Edits to a minibinder against an Actinomycetota response regulatory domain-containing protein

Target sequence: MTGQAKKILVFSHKAAVRDSIINAVGRRPATDLGKVTYVEADNVADVIAEMDSGEIDLGIFDGEAQPTGGMGLTRQLKHELDDCPPIVVAVRRRDDQWLATWSQAEAVLVHPLDPLTAAETVADVLRNTGVAVPGGLGR

Starting binder, 94 residues: NNPEEYVPDPAVVEELAVIIVEYLRAAAGGASEEIVQERLDKARDYFVKNSKNLKLGVKYAKIIIRKLAGKLTTKEGYILLNLLVYLLSAVDVQ

Computed backbone of the complex, before any changes:
Amino acid sequence: MTGQAKKILVFSHKAAVRDSIINAVGRRPATDLGKVTYVEADNVADVIAEMDSGEIDLGIFDGEAQPTGGMGLTRQLKHELDDCPPIVVAVRRRDDQWLATWSQAEAVLVHPLDPLTAAETVADVLRNTGVAVPGGLGR
Amino acid sequence: NNPEEYVPDPAVVEELAVIIVEYLRAAAGGASEEIVQERLDKARDYFVKNSKNLKLGVKYAKIIIRKLAGKLTTKEGYILLNLLVYLLSAVDVQ
């Protein structure tokens, strides 16, 4: 395998939701970022363990996950973890986007997921967390 | 067809706030799963009964989060976010 791929954690209790997110974002969300790999979680304990592991570059959380939703879990992790990876929350409705402000998520995806928009959103979030070194053409 | 169906009822807001706080206290305080579920069901049933459409549900949700802001523990705040998504989804399924 060439290079180190970014790792994206996808959280939902429903496999169909995780598959929808993975299919929309794809294996190469932008040509300048290279390929990504996915880690799936279907429960909060695994999410916390993975997000605290230092191995995850970005989380995508189902805002409607059960029994614990991704919106509150995002705020919990942002509050509790010192170096919390960026988090994108997926919601079913545009009318729920306003809650993302309260969760402190970096971005929001709205179902049904448009592959171009989903990939672009994830790529933008990944670029912003990787821009700590001066000397290149940044943003 | 009736514009008044989009107007939040203050009496509903007050009762909903009570029901939600009771749920938040149980869930954040480590009450039994049975008690937490019972209070969640009560909140869902009351919210769905009084939110005839998603727009009204969103108005209730926004009023509730503003009403409770600053009055909740940090953990209750996480749970409220998840609850509001759940309640709005329950209205939308109708």
């Amino acid at each position: 395998m060439t290079g180190q791929a970014k790792k994206i954690l996808v959280f939902s209790h429903k496999a169909a939701v995780r598959d929808s997110i993975i299919n929309a974002v794809g294996r190469r969300p932008a040509t300048d970022l290279g390929k990504v790999t996915y880690v799936e979680a279907d429960n909060v304990a695994d999410v916390i363990a993975e997000m605290d592991s230092g191995e995850i570059d970005l989380g995508i959380f189902d805002g409607e996950a059960q029994p614990t939703g991704g919106m509150g879990l995002t705020r919990q992790l942002k509050h509790e973890l010192d170096d919390c990876p960026p988090i994108v929350v997926a919601v079913r409705r545009r009318d729920d986007q306003w809650l993302a402000t309260w969760s402190q998520a970096e971005a929001v995806l709205v179902h049904p997921l448009d592959p171009l928009t989903a990939a672009e959103t994830v790529a933008d979030v990944l670029r912003n967390t990787g821009v700590a070194v001066p000397g290149g053409l940044g943003r | 067809n009736n514009p008044e169906e989009y107007v939040p009822d203050p009496a509903v807001v007050e009762e909903l706030a009570v029901i939600i706080v009771e749920y938040l206290r149980a869930a954040a305080g480590g009450a039994s799963e049975e008690i937490v579920q019972e209070r969640l069901d009560k909140a869902r049933d009351y919210f769905v009964k009084n939110s005839k459409n998603l727009k009204l549900g969103v108005k209730y949700a926004k009023i509730i989060i503003r009403k409770l802001a600053g009055k909740l523990t940090t953990k209750e705040g996480y749970i409220l976010l998840n609850l509001l998504v759940y309640l709005l989804s329950a209205v939308d399924v109708q």

The site on this response regulatory domain-containing protein was mostly helical. Binder helix 3 lay against two target tryptophans, W98 and W102. Binder helix 4 ran from target H79, across a glycine-rich stretch at G69 to G72 and the hydrophobic side chains of M71 and L99, to charged loops bearing E64, R92 and R93.

All structures and changes in binding described here were computed, and none was checked by experiment. Each mutant was made from and compared with the parent, meaning the best design up to that point.

Mutant 1. The thing to know about T74A/Y78R is that it greatly weakened the predicted interaction. Binder T74 had rested on target H79, while Y78 lay across target G72, R75, Q76 and H79 and hydrogen-bonded to the histidine. The mutant could not be placed reliably. Trading a broad aromatic contact for a positive charge beside target R75 was a plausible cause, though the edits were not separated.

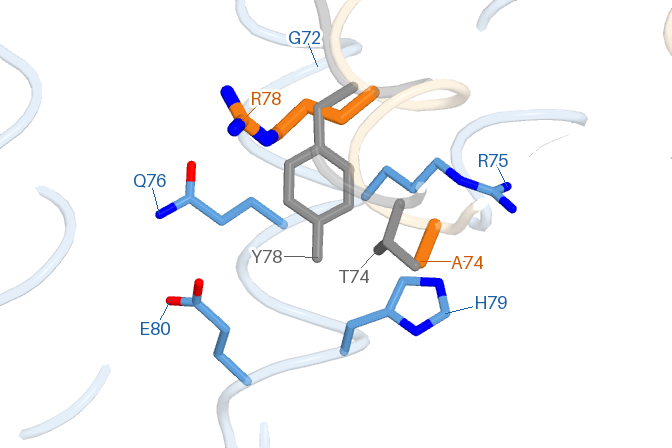
T74A/Y78R beside target G72, R75, Q76 and H79, with old side chains gray, new ones orange and target residues blue. These views use one predicted model apiece and draw its polar contacts as dashes; the discussion ignores those that don't recur across predictions.

Mutant 2. Modeling suggested that N82Y, versus the parent, loosened binding severely. The amide of binder N82 had hydrogen-bonded to the backbone of target G69 and G72, and with tyrosine no convincing complex emerged. Glycines let a partner come right up to the main chain, so there was probably too little room for a ring.

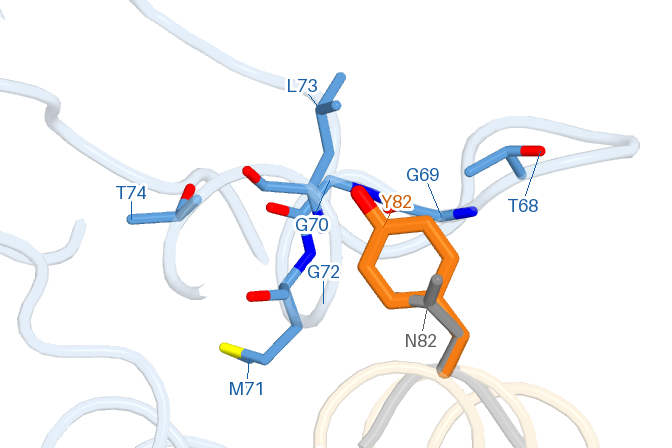
N82Y, laid onto the parent's pose, near target G69, G70, M71 and G72.

Mutant 3. The L54F mutant was predicted to bind about as strongly as the parent. Binder L54 had only grazed target R93 and D95, whereas phenylalanine settled against both. Extra nonpolar surface apparently earned little beside these charged residues, and the edit was not kept.

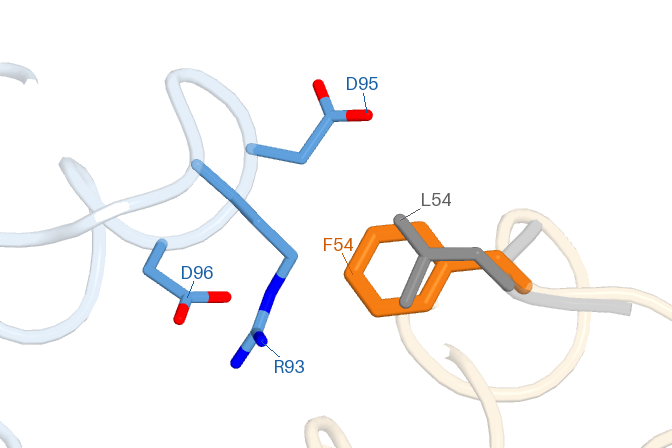
L54F next to target R93, D95 and D96.

Mutant 4. With K62E/D92M, the binder was computed to hold the target far more loosely. Binder K62 had leaned on target W98, and binder D92 on target R93, but the mutant's position was uncertain. Lysine generally suits an indole face, and aspartate complements arginine, so either replacement could have done the damage.

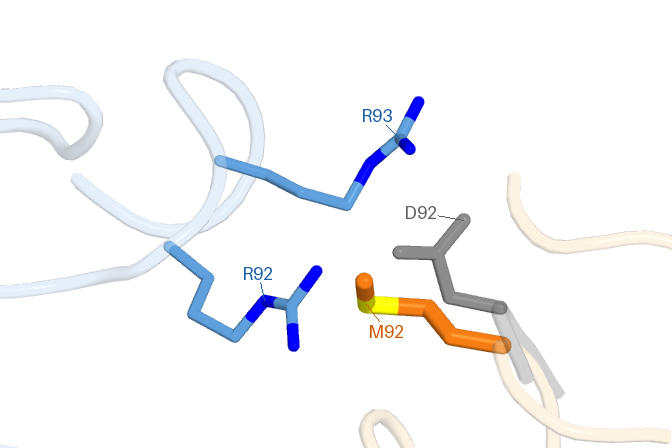
The D92M edit beside target R92 and R93.

Mutant 5. For L81V/S89E, the predicted result was a large loss relative to the parent. Binder L81 had sat in the middle of the site among target M71, G72, R75, W102 and S103, and binder S89 had hydrogen-bonded to target R93. There was no dependable model of the new contacts. Valine may have been too short to fill the central hollow, and glutamate may have added a penalty of its own.

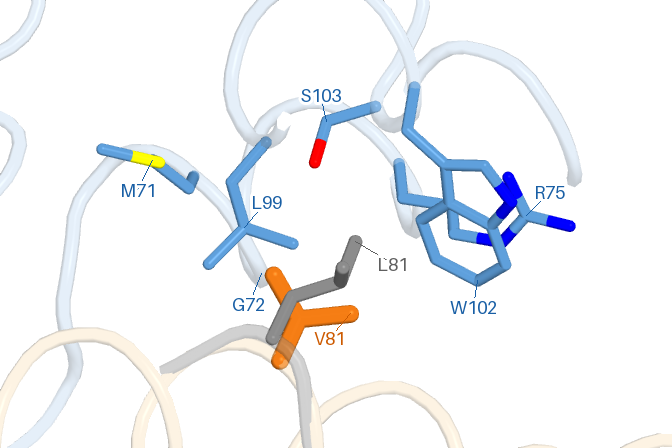
The L81V edit among target M71, G72, R75, W102 and S103.

Mutant 6. The complex with Y78F/L81S was predicted to be much less tight than the parent's, and its geometry was unresolved. Phenylalanine lacked the hydroxyl that binder Y78 could offer to target H79, while serine put a small polar group where binder L81 had met target M71 and W102. Losing that leucine again looked costly, although it was never changed alone.

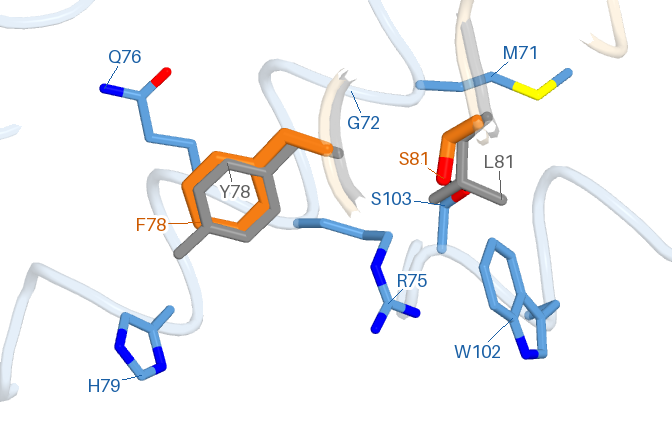
Y78F/L81S with target M71, R75, H79 and W102.

Mutant 7. The point about R66E/A69M is that it greatly strengthened the modeled interaction. Binder A69 had reached only target W102, but methionine extended to R75 as well. Binder R66 had made no lasting contact, whereas E66 lay against W102. Binder T74 meanwhile eased away from target H79. Fuller coverage of the tryptophan was a likely benefit, to which either edit could have contributed. This mutant became the parent.

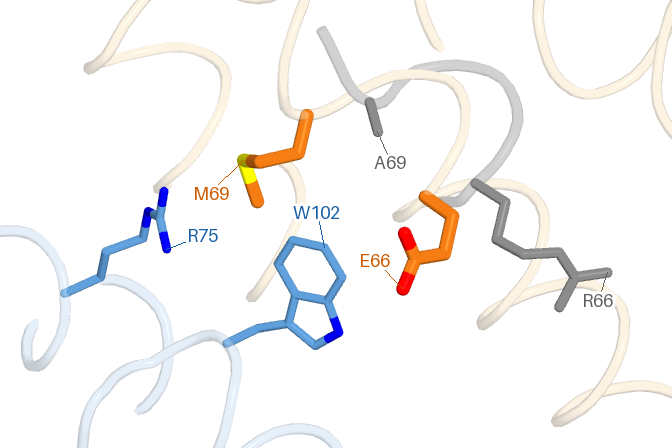
R66E/A69M beside target R75 and W102.

Mutant 8. The modeled complex suggested that L88W loosened binding sharply against the new parent. Binder L88 had brushed target R93, D96, W98 and L99. Tryptophan pressed on D96 and W98 and hydrogen-bonded to D96, but binder L54 lost its contact with target D95. The bulky ring may have disturbed the neighboring fit, since its own contacts did not explain the loss.

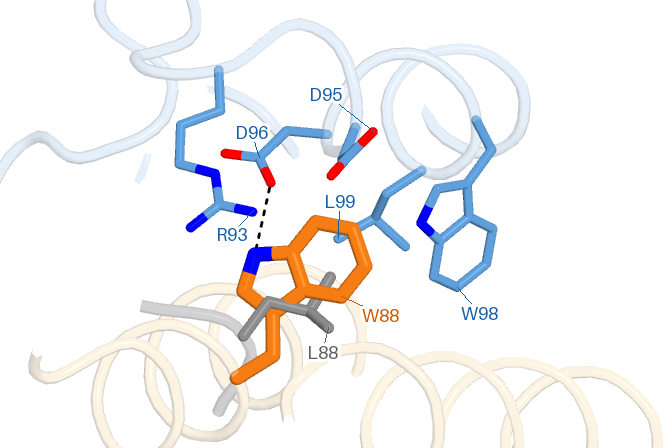
L88W near target D95, D96, W98 and L99.

Mutant 9. N82Y, assessed this time with E66 and M69 present, was predicted to bind far less strongly than the parent. Binder N82 had still been touching target G69 and hydrogen-bonding to the G72 backbone, and tyrosine again left no trustworthy placement. The improvement on helix 3 evidently could not compensate for disrupting this close approach.

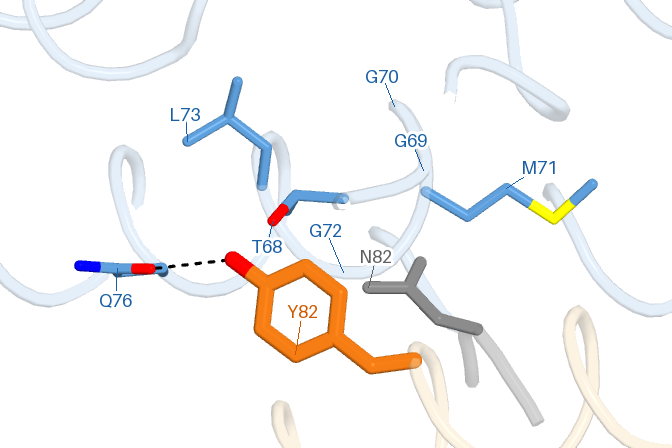
N82Y against target T68, G69, G70 and G72.

Mutant 10. As for L88A, it bound much like the parent in the prediction. Alanine kept faint contact with target R93 and D96 and gave up leucine's marginal reach to W98 and L99. The leucine therefore seemed to contribute little, but with nothing gained it stayed in place.

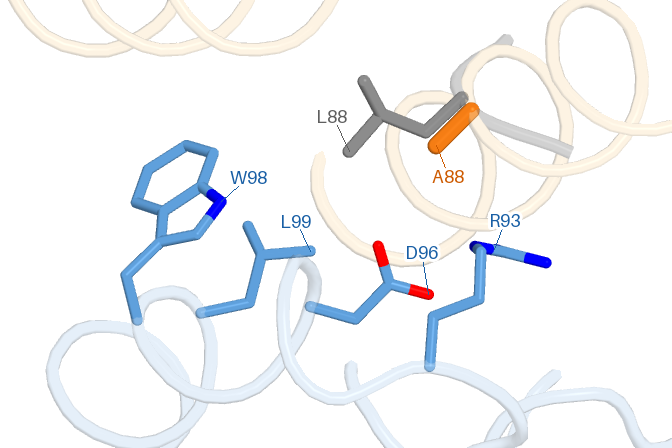
L88A with target R93, D96, W98 and L99.

Mutant 11. For I65F/S89E, the computed result was a heavy loss. Phenylalanine touched target W98 and W102, as isoleucine had. Binder S89 had only skimmed target R93 in this parent; E89 formed a salt bridge with target R92 but also approached the like charge of target E64. Elsewhere, binder V58 shifted from target W98 to D95, binder L54 and E66 lost their respective contacts with D95 and W102, and binder T74 regained H79. Crowding by the ring, charge repulsion or both may have reseated the binder.

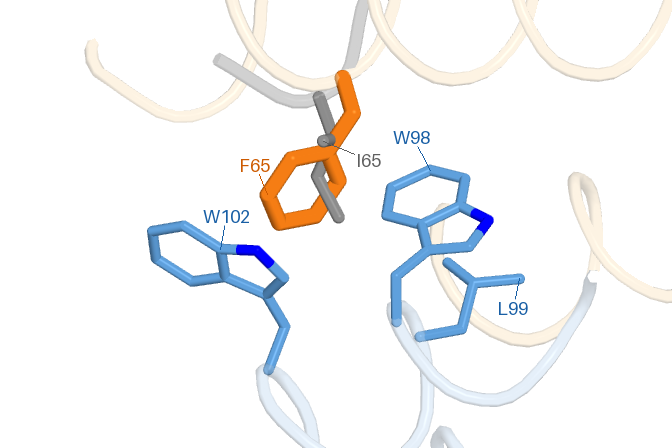
The I65F edit beside target W98, L99 and W102.

Mutant 12. The A61L/K62D complex was predicted to hold less tightly than the parent's. Both binder positions stayed against target W98, and D62 added a hydrogen bond to it, so the contacts offered no clear explanation. Leucine may have crowded the indole, or a short carboxylate may have covered it less well than lysine's long chain.

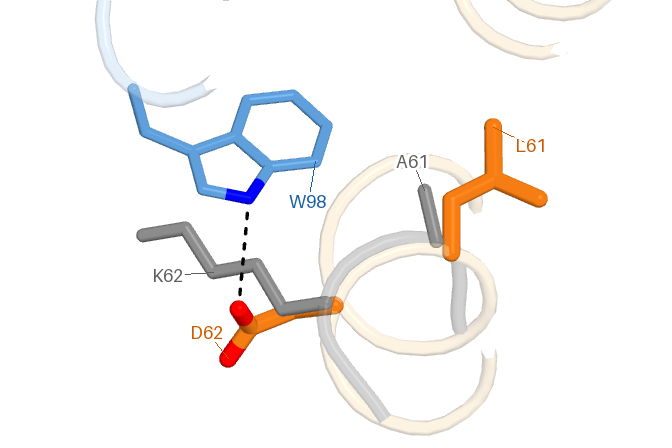
A61L/K62D around target W98.

Mutant 13. The effect of V85I/L88F was a much weaker predicted interaction. Binder V85 had fitted against target E64 and M71, with binder L88 at the fringe of target D96 and W98. No reliable bound arrangement was found. Both edits added bulk on one face of helix 4, which may have kept it from seating, in keeping with the result for L88W.

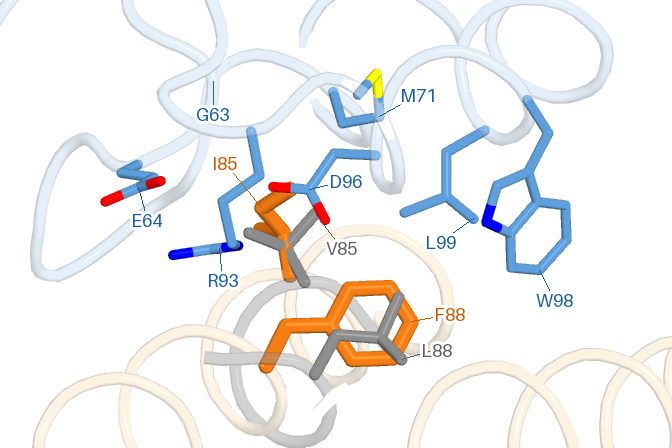
V85I/L88F near target E64, M71, D96 and W98.

Mutant 14. Modeling indicated that Y78Q/L88E loosened binding drastically, and it left the mutant's orientation in doubt. Glutamine removed the binder ring that had spanned target G72, R75, Q76 and H79. Glutamate at binder position 88 would also have brought a negative charge near target D96. Either could account for the outcome.

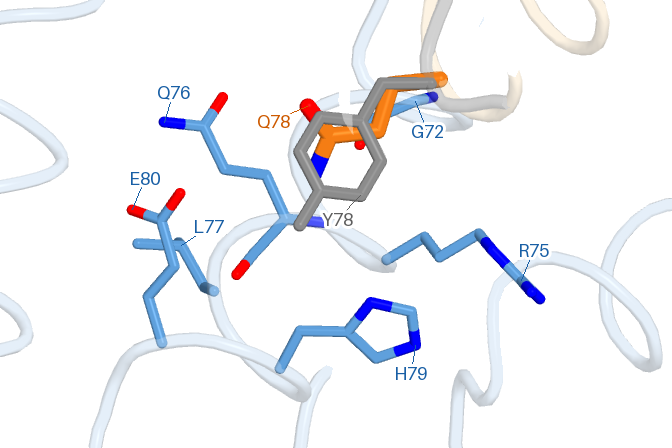
The Y78Q edit, laid onto the parent's pose, with target G72, R75, Q76 and H79.

Mutant 15. The K62I/L88E mutant was expected to bind far less strongly than the parent, and again there was no credible complex to inspect. Branched isoleucine replaced the flexible binder lysine lying on target W98. Since alanine had been tolerated at position 88, any harm from glutamate more likely came from its charge near target D96 than from the missing leucine.

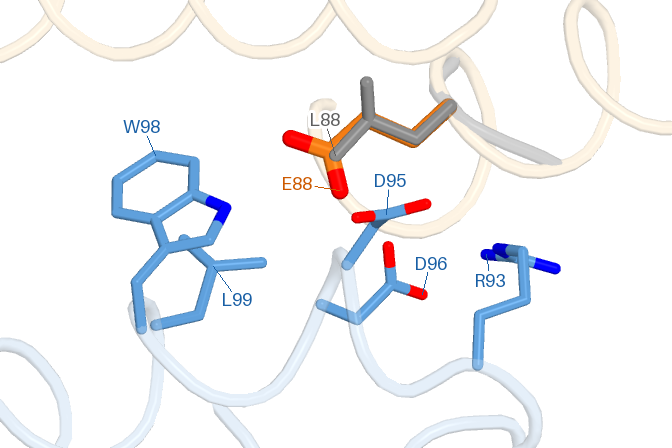
The L88E edit, laid onto the parent's pose, near target R93, D95 and D96.

Mutant 16. With T74P, the binder was predicted to grip the target more tightly. Threonine and proline both made only glancing contact with target H79, so the interface did not explain the gain. The position lay near the start of binder helix 4, where proline is often comfortable and might have steadied the backbone. The edit was carried forward with R66E/A69M.

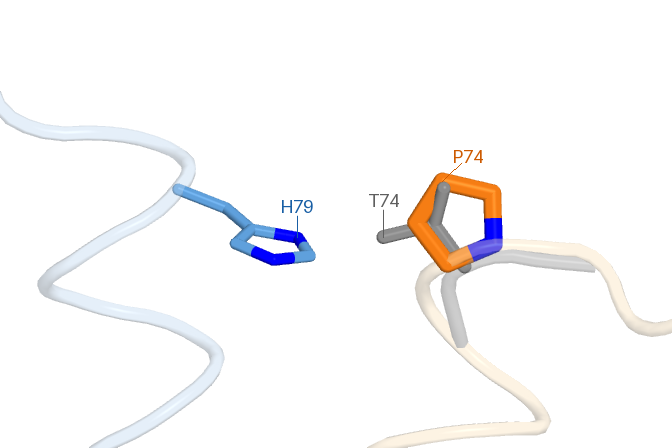
T74P beside target H79.

Mutant 17. For M69W/V85K, the prediction was a loss relative to the parent. Tryptophan retained methionine's partners, target R75 and W102. Binder K85 formed salt bridges with target E64 and D96 and reached L99, and binder Y78 gained a hydrogen bond to target E80. However, lysine gave up valine's contact with target M71 and approached the positive target R93. Repulsion and the cost of burying a charge may have outweighed the new bonds, though the tryptophan could also have been responsible.

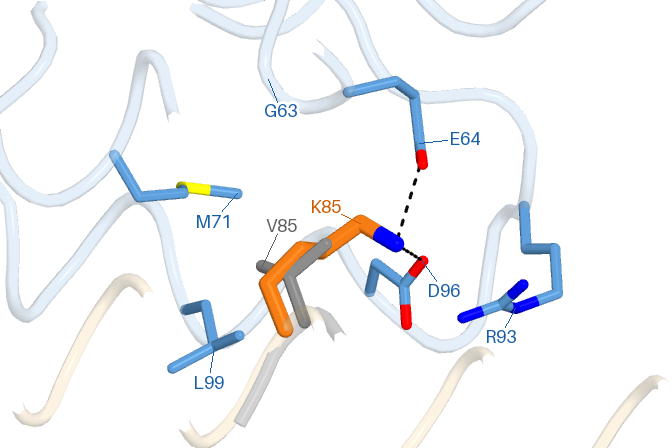
The V85K edit among target E64, M71, R93 and D96.

Mutant 18. The complex with I65V/V93D was predicted to be tighter than the parent's. The smaller binder V65 still touched target W98 and W102. Binder V93 had lacked a steady partner, whereas D93 formed a salt bridge with target R92, although binder D92 lost its close packing against target R93. The new charge pair was an attractive explanation, but its effect was not separated from that of the valine. Both edits were kept.

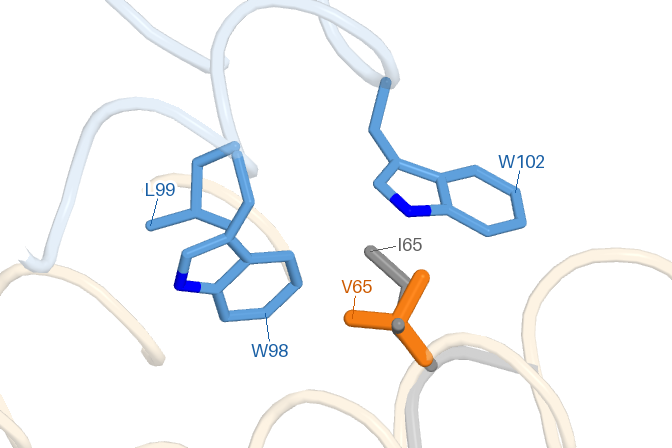
The I65V edit beside target W98, L99 and W102.

The best design overall was mutant 18, which carried I65V/R66E/A69M/T74P/V93D and was predicted to bind far better than the starting binder.

Final sequence: NNPEEYVPDPAVVEELAVIIVEYLRAAAGGASEEIVQERLDKARDYFVKNSKNLKLGVKYAKIIVEKLMGKLTPKEGYILLNLLVYLLSAVDDQ

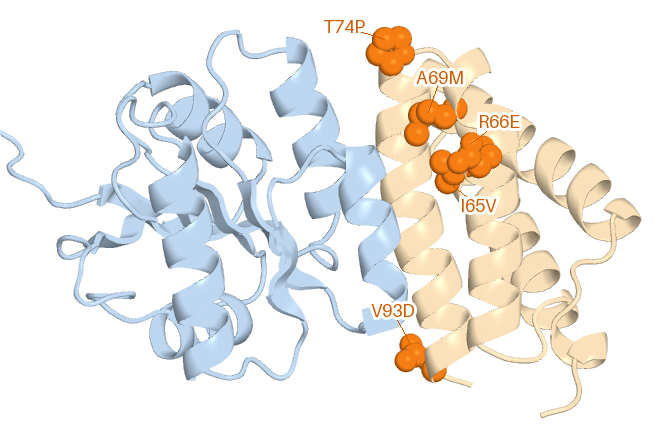
The final complex, with the target pale blue, the binder pale orange and side chains that differ from the start as orange spheres.

The predictions favored a binder that covered target W98 and W102 with small or flexible side chains. On binder helix 3, V58, A61, K62 and V65 lay against W98, while V65 and M69 covered W102 and the methionine extended to target R75. M69 arrived together with E66, whose own contact did not persist in the final model.

On binder helix 4, the favored arrangement was tyrosine at 78 against target H79, leucine at 81 in the central hollow, and a compact amide at 82 for the backbone of target G69 and G72. Binder L84 and V85 supplied modest hydrophobic groups for target L99 and M71. The far end suited polar and acidic residues: in the final model, binder S89 hydrogen-bonded to target E64 and R93, D92 paired with target R92 and R93, and D93 with R92. Proline was favored at binder position 74, despite hardly meeting the target.

The clearest things to avoid, each seen in a single edit, were tyrosine at binder position 82 and tryptophan at 88. Paired edits also argued, less directly, against shrinking L81, replacing Y78 or K62, enlarging positions 65 or 85, and placing glutamate at 88 or 89 near the target's own acids. Added hydrogen bonds and salt bridges often accompanied weaker predicted binding, so they appeared worthwhile only where the existing fit was preserved.